The target is a DivIVA domain-containing protein from Nocardia cyriacigeorgica, possibly just one domain of it: MLAPADVHRMRFTPAPLEQRGYHVEEVDAFLDLVAATLAHDGPGSLTVDDVRAVRFTVARLGVRGYQRDEVDAFLDLVVTALQQPVGLR

The starting binder is a 124-residue nanobody, numbered sequentially along its chain: QVQLQESGGGLVQAGGSLKLSCTASGLTSKIRQMGWFRQIARKKREFVASIITSDGSTNYLDSVKGRFIISRDDAKNTLYLQMNSLKPEDTAVYYCAAALFTTSSFREVLFAYWGQGTQVTVSS

Co-folded model of the target and the binder:
């Protein structure tokens, strides 16, 4: 079960130099909203559609970003968590 | 931290025009998307228009397409909303908003920073 603390402890691998990752500040900002949503805290709740609609800038060549496969996989976990009934957390 | 300040609101007759401005200050390099929302009395804020900072692509509420034009001046860190052919139904408090990532969802929760709002009143 994905909990708010799990989001804050998430560590994504930097993308290899020959690949371009997602811009770290954009991902981090969205993860703050994910954590707030899982805690039922803050300005509003993300929906599954919100998670599917977000787009992160791909960092320029030579600029480190988060490995895209890891971020995408984590967002799939977020979608799964948002689809679970509250009592199964 | 980003601060947003709107200006340009006021009273205008139906059919008239206004241009709203929103100046951003602080850590503005983090902004990925800016937009305008409006709050008609006793209703929730609704999306009006957005612009993505990286490529300038825009999106509009259907009822304002062709009448409103969002634009941005990077050198001045200023967002604009040119409002033409104004109608009494456009009367609202207009808010500038900024997001730290790009989204096609346009929901309030996705925008981290907000201005204080500027009143636009369109008389018949």
């Amino acid at each position: 079960m994905l909990a708010p603390a799990d989001v804050h402890r998430m560590r994504f691998t930097p993308a290899p130099l020959e690949q371009r990752g997602y811009h770290v500040e954009e991902v981090d900002a969205f993860l703050d909203l994910v954590a707030a949503t899982l805690a039922h805290d803050g300005p509003g709740s993300l929906t599954v559609d919100d998670v599917r609609a977000v787009r992160f800038t791909v960092a320029r060549l030579g600029v480190r970003g988060y490995q895209r496969d890891e971020v995408d996989a984590f967002l799939d976990l977020v979608v799964t968590a948002l689809q679970q009934p509250v009592g199964l957390r | 931290q980003v601060q947003l300040q709107e200006s340009g609101g006021g009273l205008v007759q139906a059919g008239g025009s206004l241009k709203l401005s929103c100046t951003a200050s602080g850590l503005t390099s983090k902004i990925r998307q800016m937009g305008w929302f409006r709050q008609i009395a006793r209703k929730k804020r609704e999306f009006v228009a957005s612009i993505i900072t990286s490529d300038g692509s825009t999106n509009y509420l259907d009822s304002v397409k062709g009448r409103f034009i969002i634009s941005r001046d990077d050198a001045k860190n200023t967002l604009y909303l040119q409002m033409n052919s104004l109608k009494p139904e456009d009367t609202a408090v207009y808010y500038c908003a900024a997001a730290l990532f790009t989204t096609s969802s346009f929901r309030e929760v996705l925008f981290a920073y907000w201005g204080q709002g500027t009143q636009v009143t369109v008389s018949s």

The site on the target is part helix and part loop. The helices supply E26, A29, F30, L33, D49, D50 and A53, while the loops supply H23, G44 to T47, and V54 to T57. That makes a surface of greasy side chains mixed with acids and other polar groups.

All the structures and effects described here come from computation, with no experiment behind them. Each round mutates the template, meaning the best design up to that point, and is judged against it. The first template is the starting nanobody, which cannot be placed on the target with any confidence.

Round 1 combines T53L in the nanobody's CDR2 with S105P and F111Y in CDR3, and is predicted to diminish binding. It swaps a polar side chain for a greasy one, stiffens the long loop and adds a hydroxyl to a ring. Neither version docks reliably, so there are no contacts to explain the result.

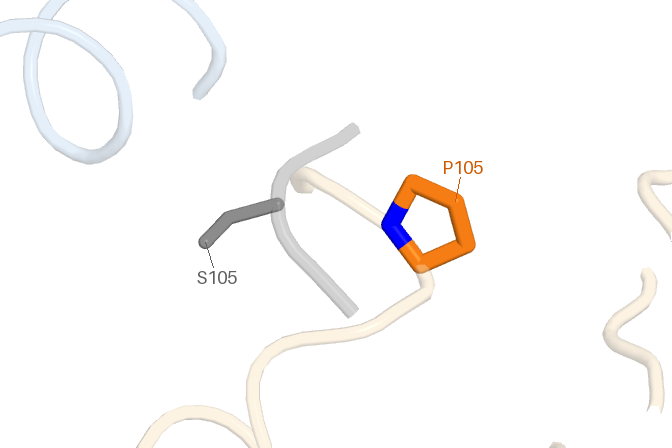
S105P, with the old binder laid onto the new pose and no target residue near enough to draw; close-ups show the old side chain in gray, the new in orange and target residues in blue. Throughout, dashed lines are the polar contacts of just the one model drawn; the discussion ignores those that don't recur across predictions.

In round 2, L100Y, predicted affinity falls. A large aromatic side chain replaces a leucine in CDR3, and the binder's position remains uncertain.

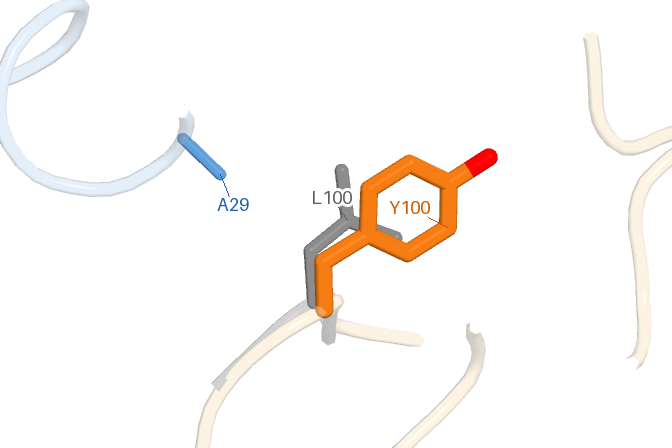
L100Y beside target A29.

Round 3 pairs F101Y with S104N and is predicted to destabilize the complex. Both mutations add polar bulk to CDR3, but without a trustworthy model the loss cannot be traced to either.

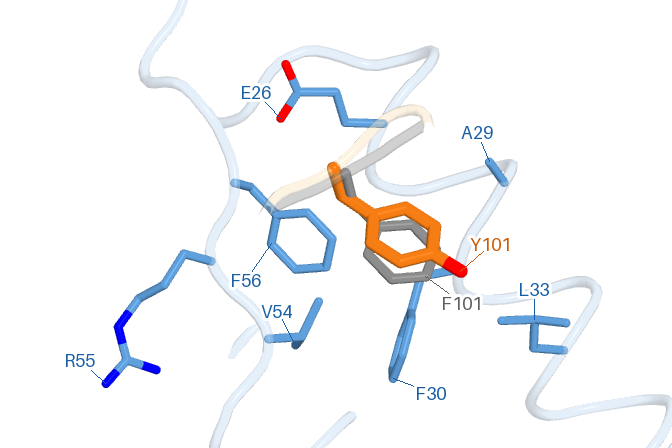
F101Y with target E26, A29, F30, L33 and V54 to F56.

Round 4, L100F with F101L, is predicted to diminish binding. The two neighbors trade side chains, preserving the loop's composition while moving its ring one place along. The docking is still unresolved.

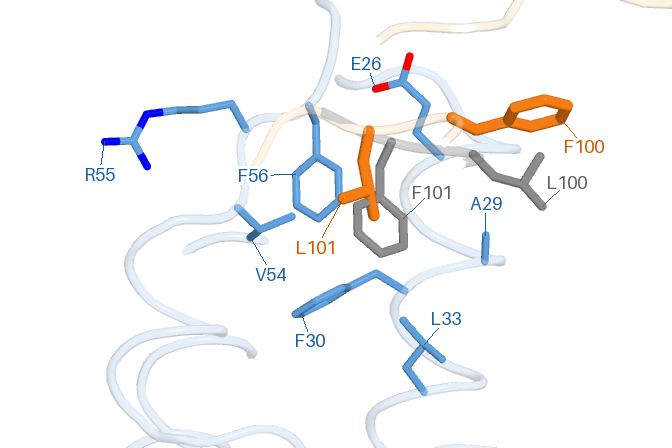
L100F and F101L with target E26, A29, F30, L33 and V54 to F56.

With V109A in round 5, predicted affinity drops. Alanine offers less hydrophobic surface than valine, although the models are too uncertain to show a lost contact.

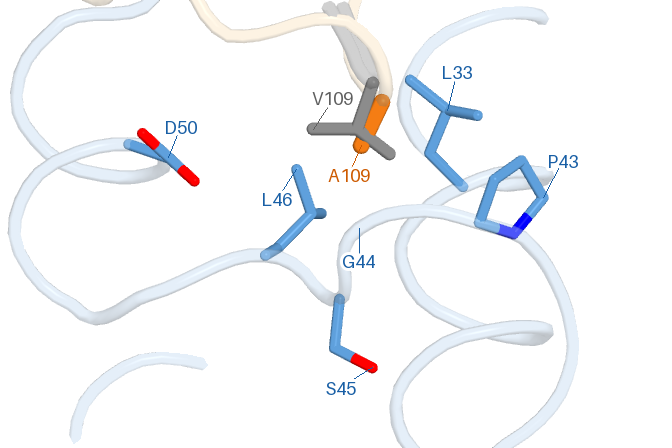
V109A with target L33, P43 to L46 and D50.

Round 6 brings T102A and R107L, which together are predicted to destabilize the complex. CDR3 gives up a hydroxyl and a positive charge, and again finds no dependable placement.

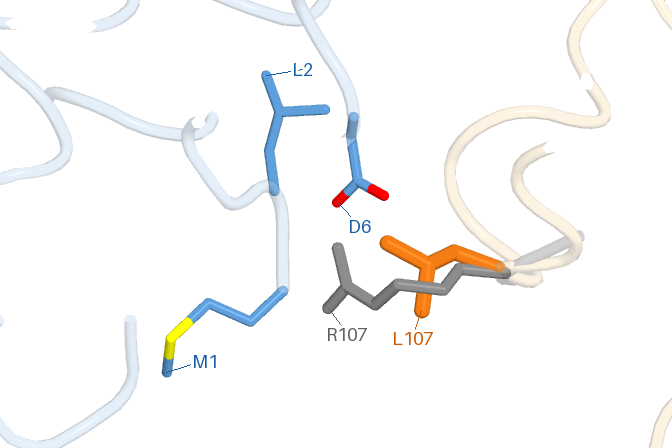
R107L with target M1, L2 and D6, the old binder laid onto the new pose.

S104P, in round 7, is predicted to diminish binding. Proline restricts the backbone and removes its hydrogen-bond donor, but the unsettled model cannot say whether that matters here. The starting sequence remains the template.

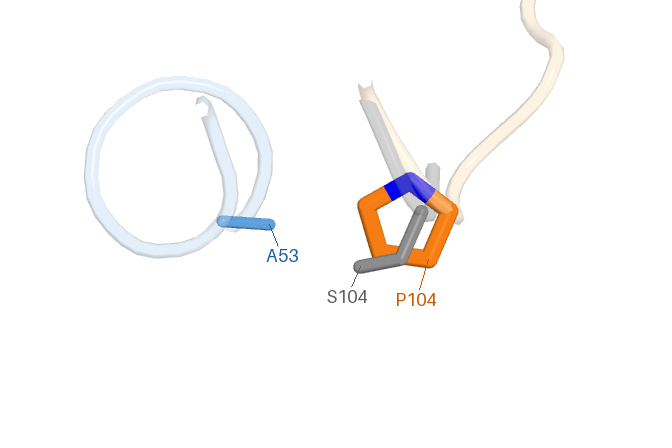
S104P beside target A53.

Round 8 makes S105N, and predicted affinity rises. The nanobody now takes up a credible position, with N105 hydrogen bonding to the target's D50. Asparagine reaches farther than serine, and its neutral amide is a natural donor to a carboxylate, which may help settle the loop.

This design becomes the template, and its interface can be read. The binder's F101 nestles among the target's A29, F30, L33, V54 and F56. Binder residues T102 and S104 form backbone-to-backbone hydrogen bonds with target R55 and A53, respectively.

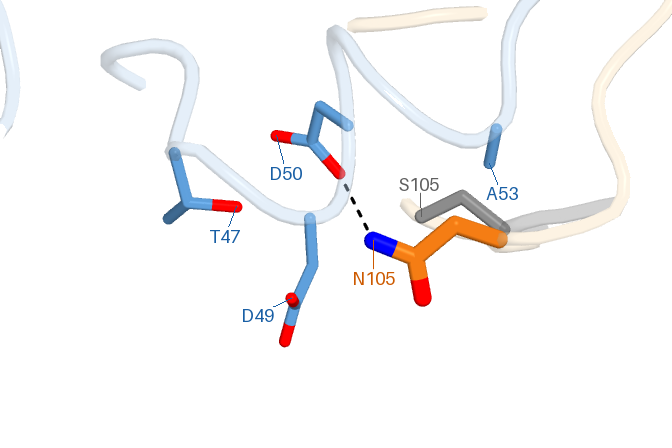
S105N with target T47, D49, D50 and A53.

Round 9 combines R32Q in CDR1 with L100E and is predicted to stabilize the complex. The binder's R32 had a salt bridge to target E26 and a hydrogen bond to H23. Glutamine loses both, but still rests against E26 and gains a hydrogen bond to target T57. At binder position 100, glutamate leans on target A29 just as leucine did.

These contacts do not readily explain the gain, and the two mutations cannot be separated. Both are carried forward.

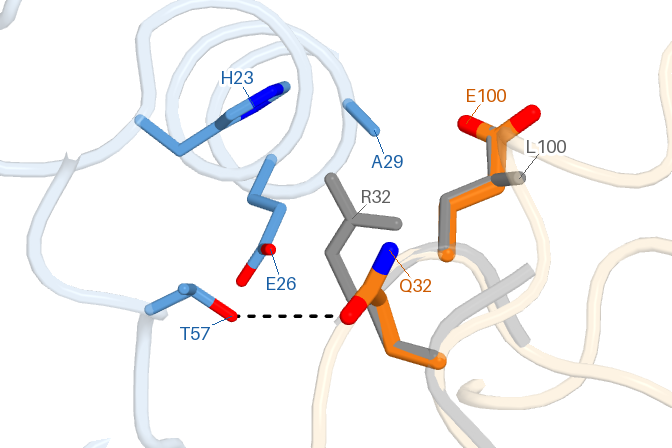
R32Q and L100E with target H23, E26, A29 and T57.

In round 10, K30R, F101S and S104N send predicted affinity sharply down. The model no longer places the binder reliably. Its K30 had only grazed target E25, and S104 was bonding through its backbone, whereas F101 had touched five hydrophobic target residues. Replacing that ring with a small polar serine is the likeliest cause, though this round does not isolate it.

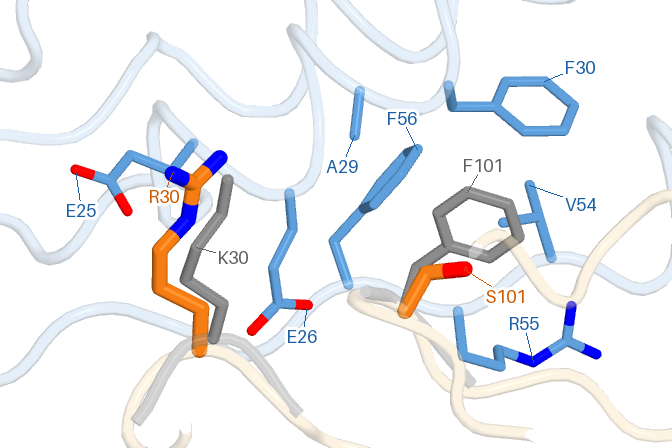
F101S and K30R with target E25, E26, A29, F30 and V54 to F56, the variant laid onto the earlier design's pose.

Round 11, Q32Y with T102S, is predicted to diminish binding. The tyrosine lies against target H23 and E26 but lacks glutamine's hydrogen bond to T57. Binder S102 keeps threonine's contacts with target R55 and adds a backbone hydrogen bond to E26. Elsewhere, the binder's F101 reaches target E26, and its S104 gains a hydrogen bond to the backbone of target A53. The added contacts do not translate into a better prediction, and the template stays as it is.

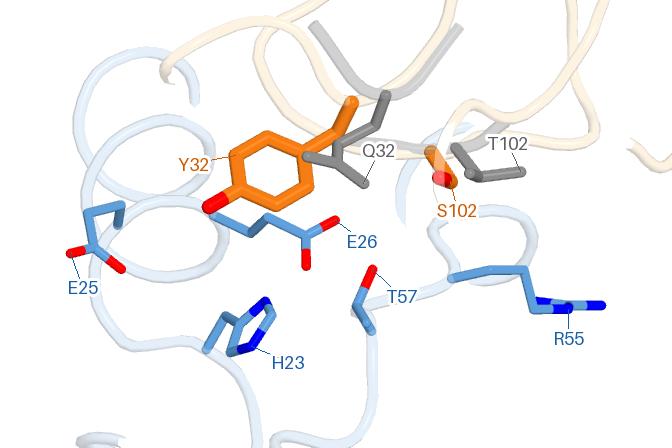
T102S and Q32Y with target H23, E25, E26, R55 and T57.

Round 12 introduces Q32R, S104T and L110S, and is predicted to boost binding. Arginine returns to binder position 32, giving up the bond to target T57 and restoring the salt bridge to E26. T104 keeps the backbone pairing with target A53, makes a further hydrogen bond to that backbone, and presses against R55. Threonine plausibly suits this spot because it offers both a hydroxyl for bonding and a methyl for packing.

Binder position 110 loses its contact with target D50, and the serine only brushes L33. Meanwhile the binder's N105 settles against target A53, and its V109 against L46. No single mutation can take the credit, and all three join N105 and E100 in the template.

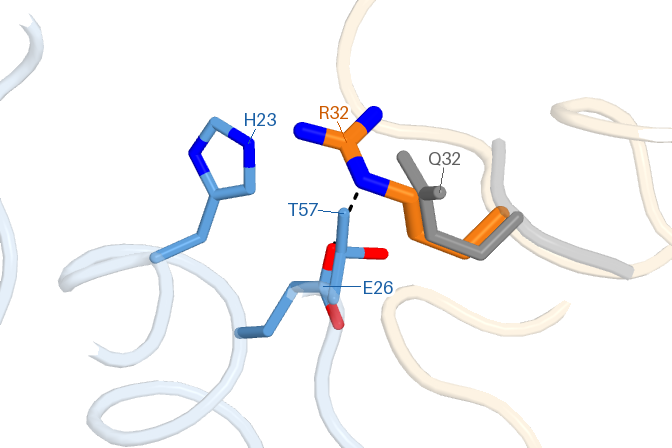
Q32R with target H23, E26 and T57.

Round 13, V109P with F111Y, is predicted to destabilize the complex severely. The binder's V109 sat against target G44 and L46, while proline meets G44 and S45 instead. Position 111 has no lasting contact with the target as either residue. Losing the hydrophobic L46 contact or constraining CDR3 could explain the drop, though an effect of tyrosine within the nanobody is also possible.

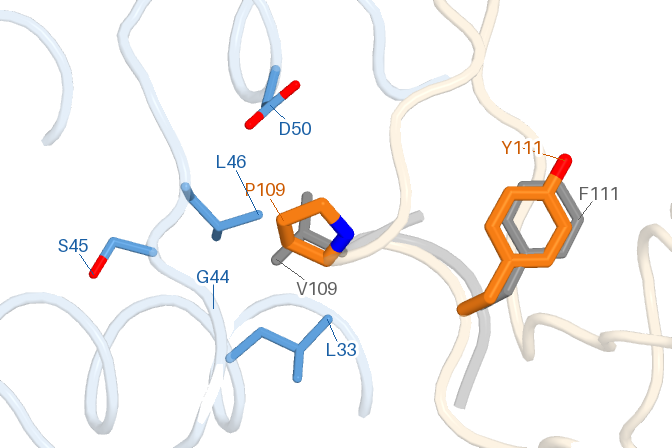
V109P and F111Y with target L33, G44 to L46 and D50.

With T103I in round 14, predicted affinity falls steeply. Threonine only skimmed the target's A53, while isoleucine makes fuller contact with A53 and V54, so the contacts alone would suggest a gain. Perhaps the extra bulk or the missing hydroxyl disturbs the loop between binder residues 102 and 104, which both bond to the target's backbone.

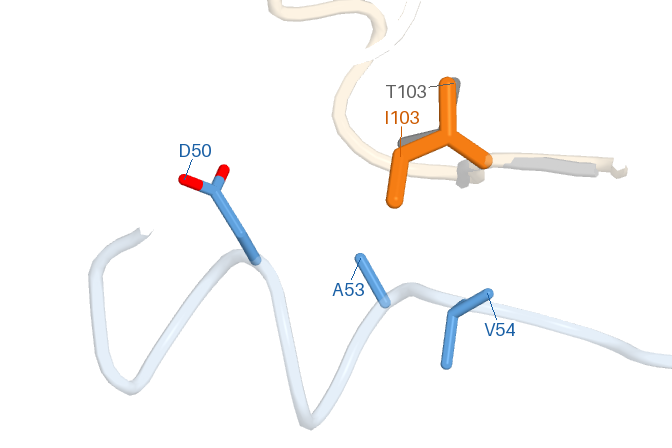
T103I with target D50, A53 and V54.

Round 15 makes E100L, T104I and S110G, and is predicted to diminish binding greatly. Leucine keeps the contact with target A29. I104 retains the backbone pairing and lies against target A53 and R55, but has no hydroxyl for the second hydrogen bond. Glycine gives up the faint touch on target L33 and makes the loop more flexible. The lost hydrogen bond is the most visible change, though any of the three could contribute.

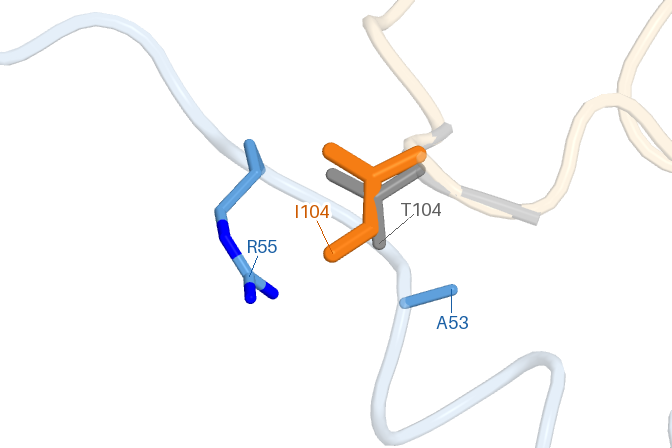
T104I with target A53 and R55.

F101L, alone in round 16, is predicted to destabilize the complex badly. Phenylalanine spanned the target's A29, F30, L33, V54 and F56, and with leucine the docking becomes unreliable. Since leucine is also hydrophobic, this patch appears to need the size and flat shape of the ring as well.

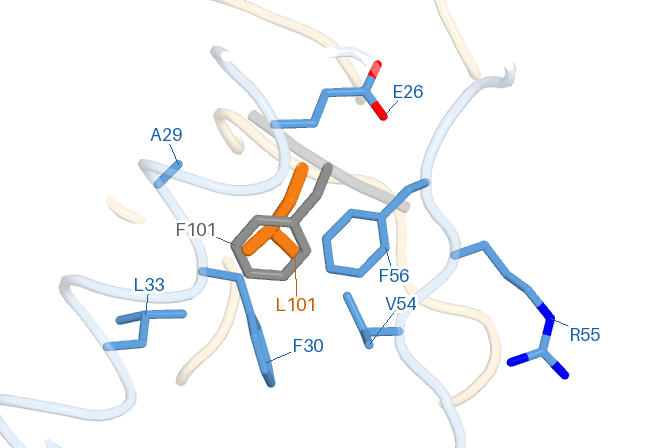
F101L with target E26, A29, F30, L33 and V54 to F56.

Round 17 is N105D, and predicted affinity plunges. Asparagine had bonded to target D50 and rested on A53, while the aspartate variant has no convincing placement. The two side chains are almost the same shape, which points to charge. A donor has become an acid, probably repelled by the target's D50 and its neighbor D49.

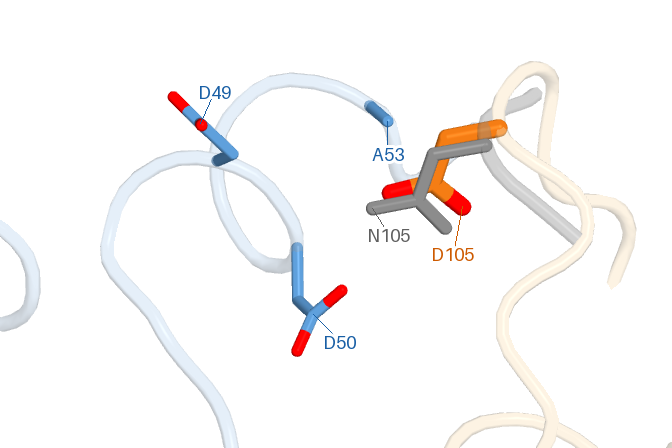
N105D with target D49, D50 and A53.

In round 18, E100L, T102V and N105S are predicted to diminish binding by a wide margin. L100 still meets target A29, and V102 keeps both the backbone bond and the packing with target R55. S105 hydrogen bonds to target D50 but loses the contact with A53. These modest changes do not fully explain so large a drop. Since serine also reaches D50, asparagine's advantage in round 8 may involve its fit as well as that bond.

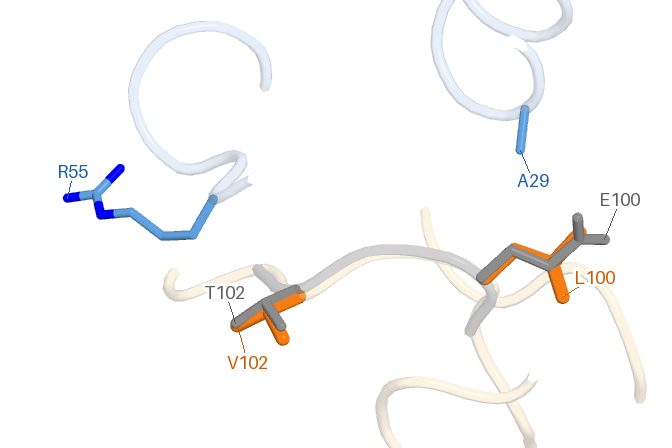
T102V and E100L with target A29 and R55.

Round 19 combines R32D, T102L and T104Q, and is predicted to destabilize the complex heavily. The binder can no longer be positioned with confidence. Aspartate puts a negative charge where arginine paired with target E26, and larger side chains replace the two threonines that lay along target A53 and R55. Repulsion and crowding are both plausible, and the round cannot tell them apart.

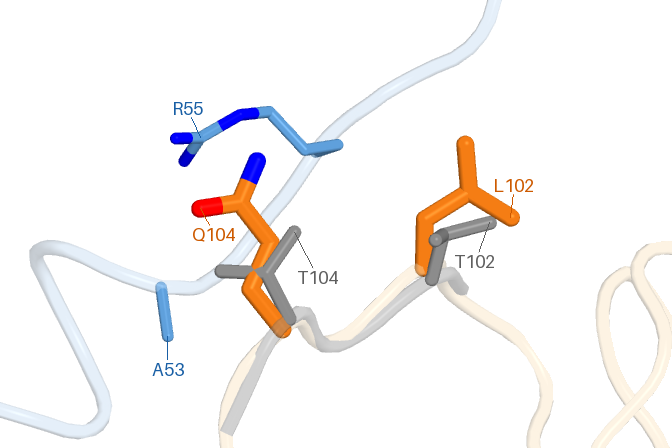
T104Q and T102L with target A53 and R55, the variant laid onto the earlier design's pose.

The best design overall is the one from round 12. It differs from the start by L100E, S104T, S105N and L110S, with position 32 back at its original arginine. It is predicted to bind far better than the starting nanobody, although confidence in its modelled interface is only moderate.

Its sequence is: QVQLQESGGGLVQAGGSLKLSCTASGLTSKIRQMGWFRQIARKKREFVASIITSDGSTNYLDSVKGRFIISRDDAKNTLYLQMNSLKPEDTAVYYCAAAEFTTTNFREVSFAYWGQGTQVTVSS

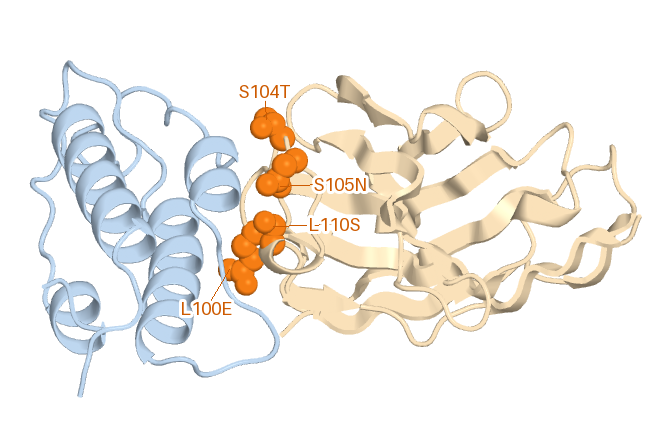
The whole final complex, with the target in pale blue, the binder in pale orange and the side chains that differ from the start as orange spheres.

For this target, the predictions favor an interface carried mostly by CDR3. The clearest preferences, each backed by a single mutation, are phenylalanine at binder position 101, covering the target's A29, F30, L33, V54 and F56, and asparagine at 105, donating a hydrogen bond to target D50. Between them, threonines at 102 and 104 pair their backbones with target R55 and A53, and the one at 104 adds a further hydrogen bond. The intervening position 103 prefers threonine to isoleucine, despite making little contact.

Around that core, the favored design meets the target's acids with positive charges, R32 against E26 and R107 against D50, though glutamine at 32 also appears in an improved design. The binder's V109 supplies a compact hydrophobic contact with target G44 and L46. Its E100 rests on target A29, but the evidence for glutamate there, as for serine at 110, comes only from combined mutations.

The predictions argue against shrinking the ring at 101, placing an acid at 105 or adding greasy bulk at 103. Less certainly, they also disfavor an acid at 32, proline in CDR3 and larger replacements for the threonines at 102 and 104.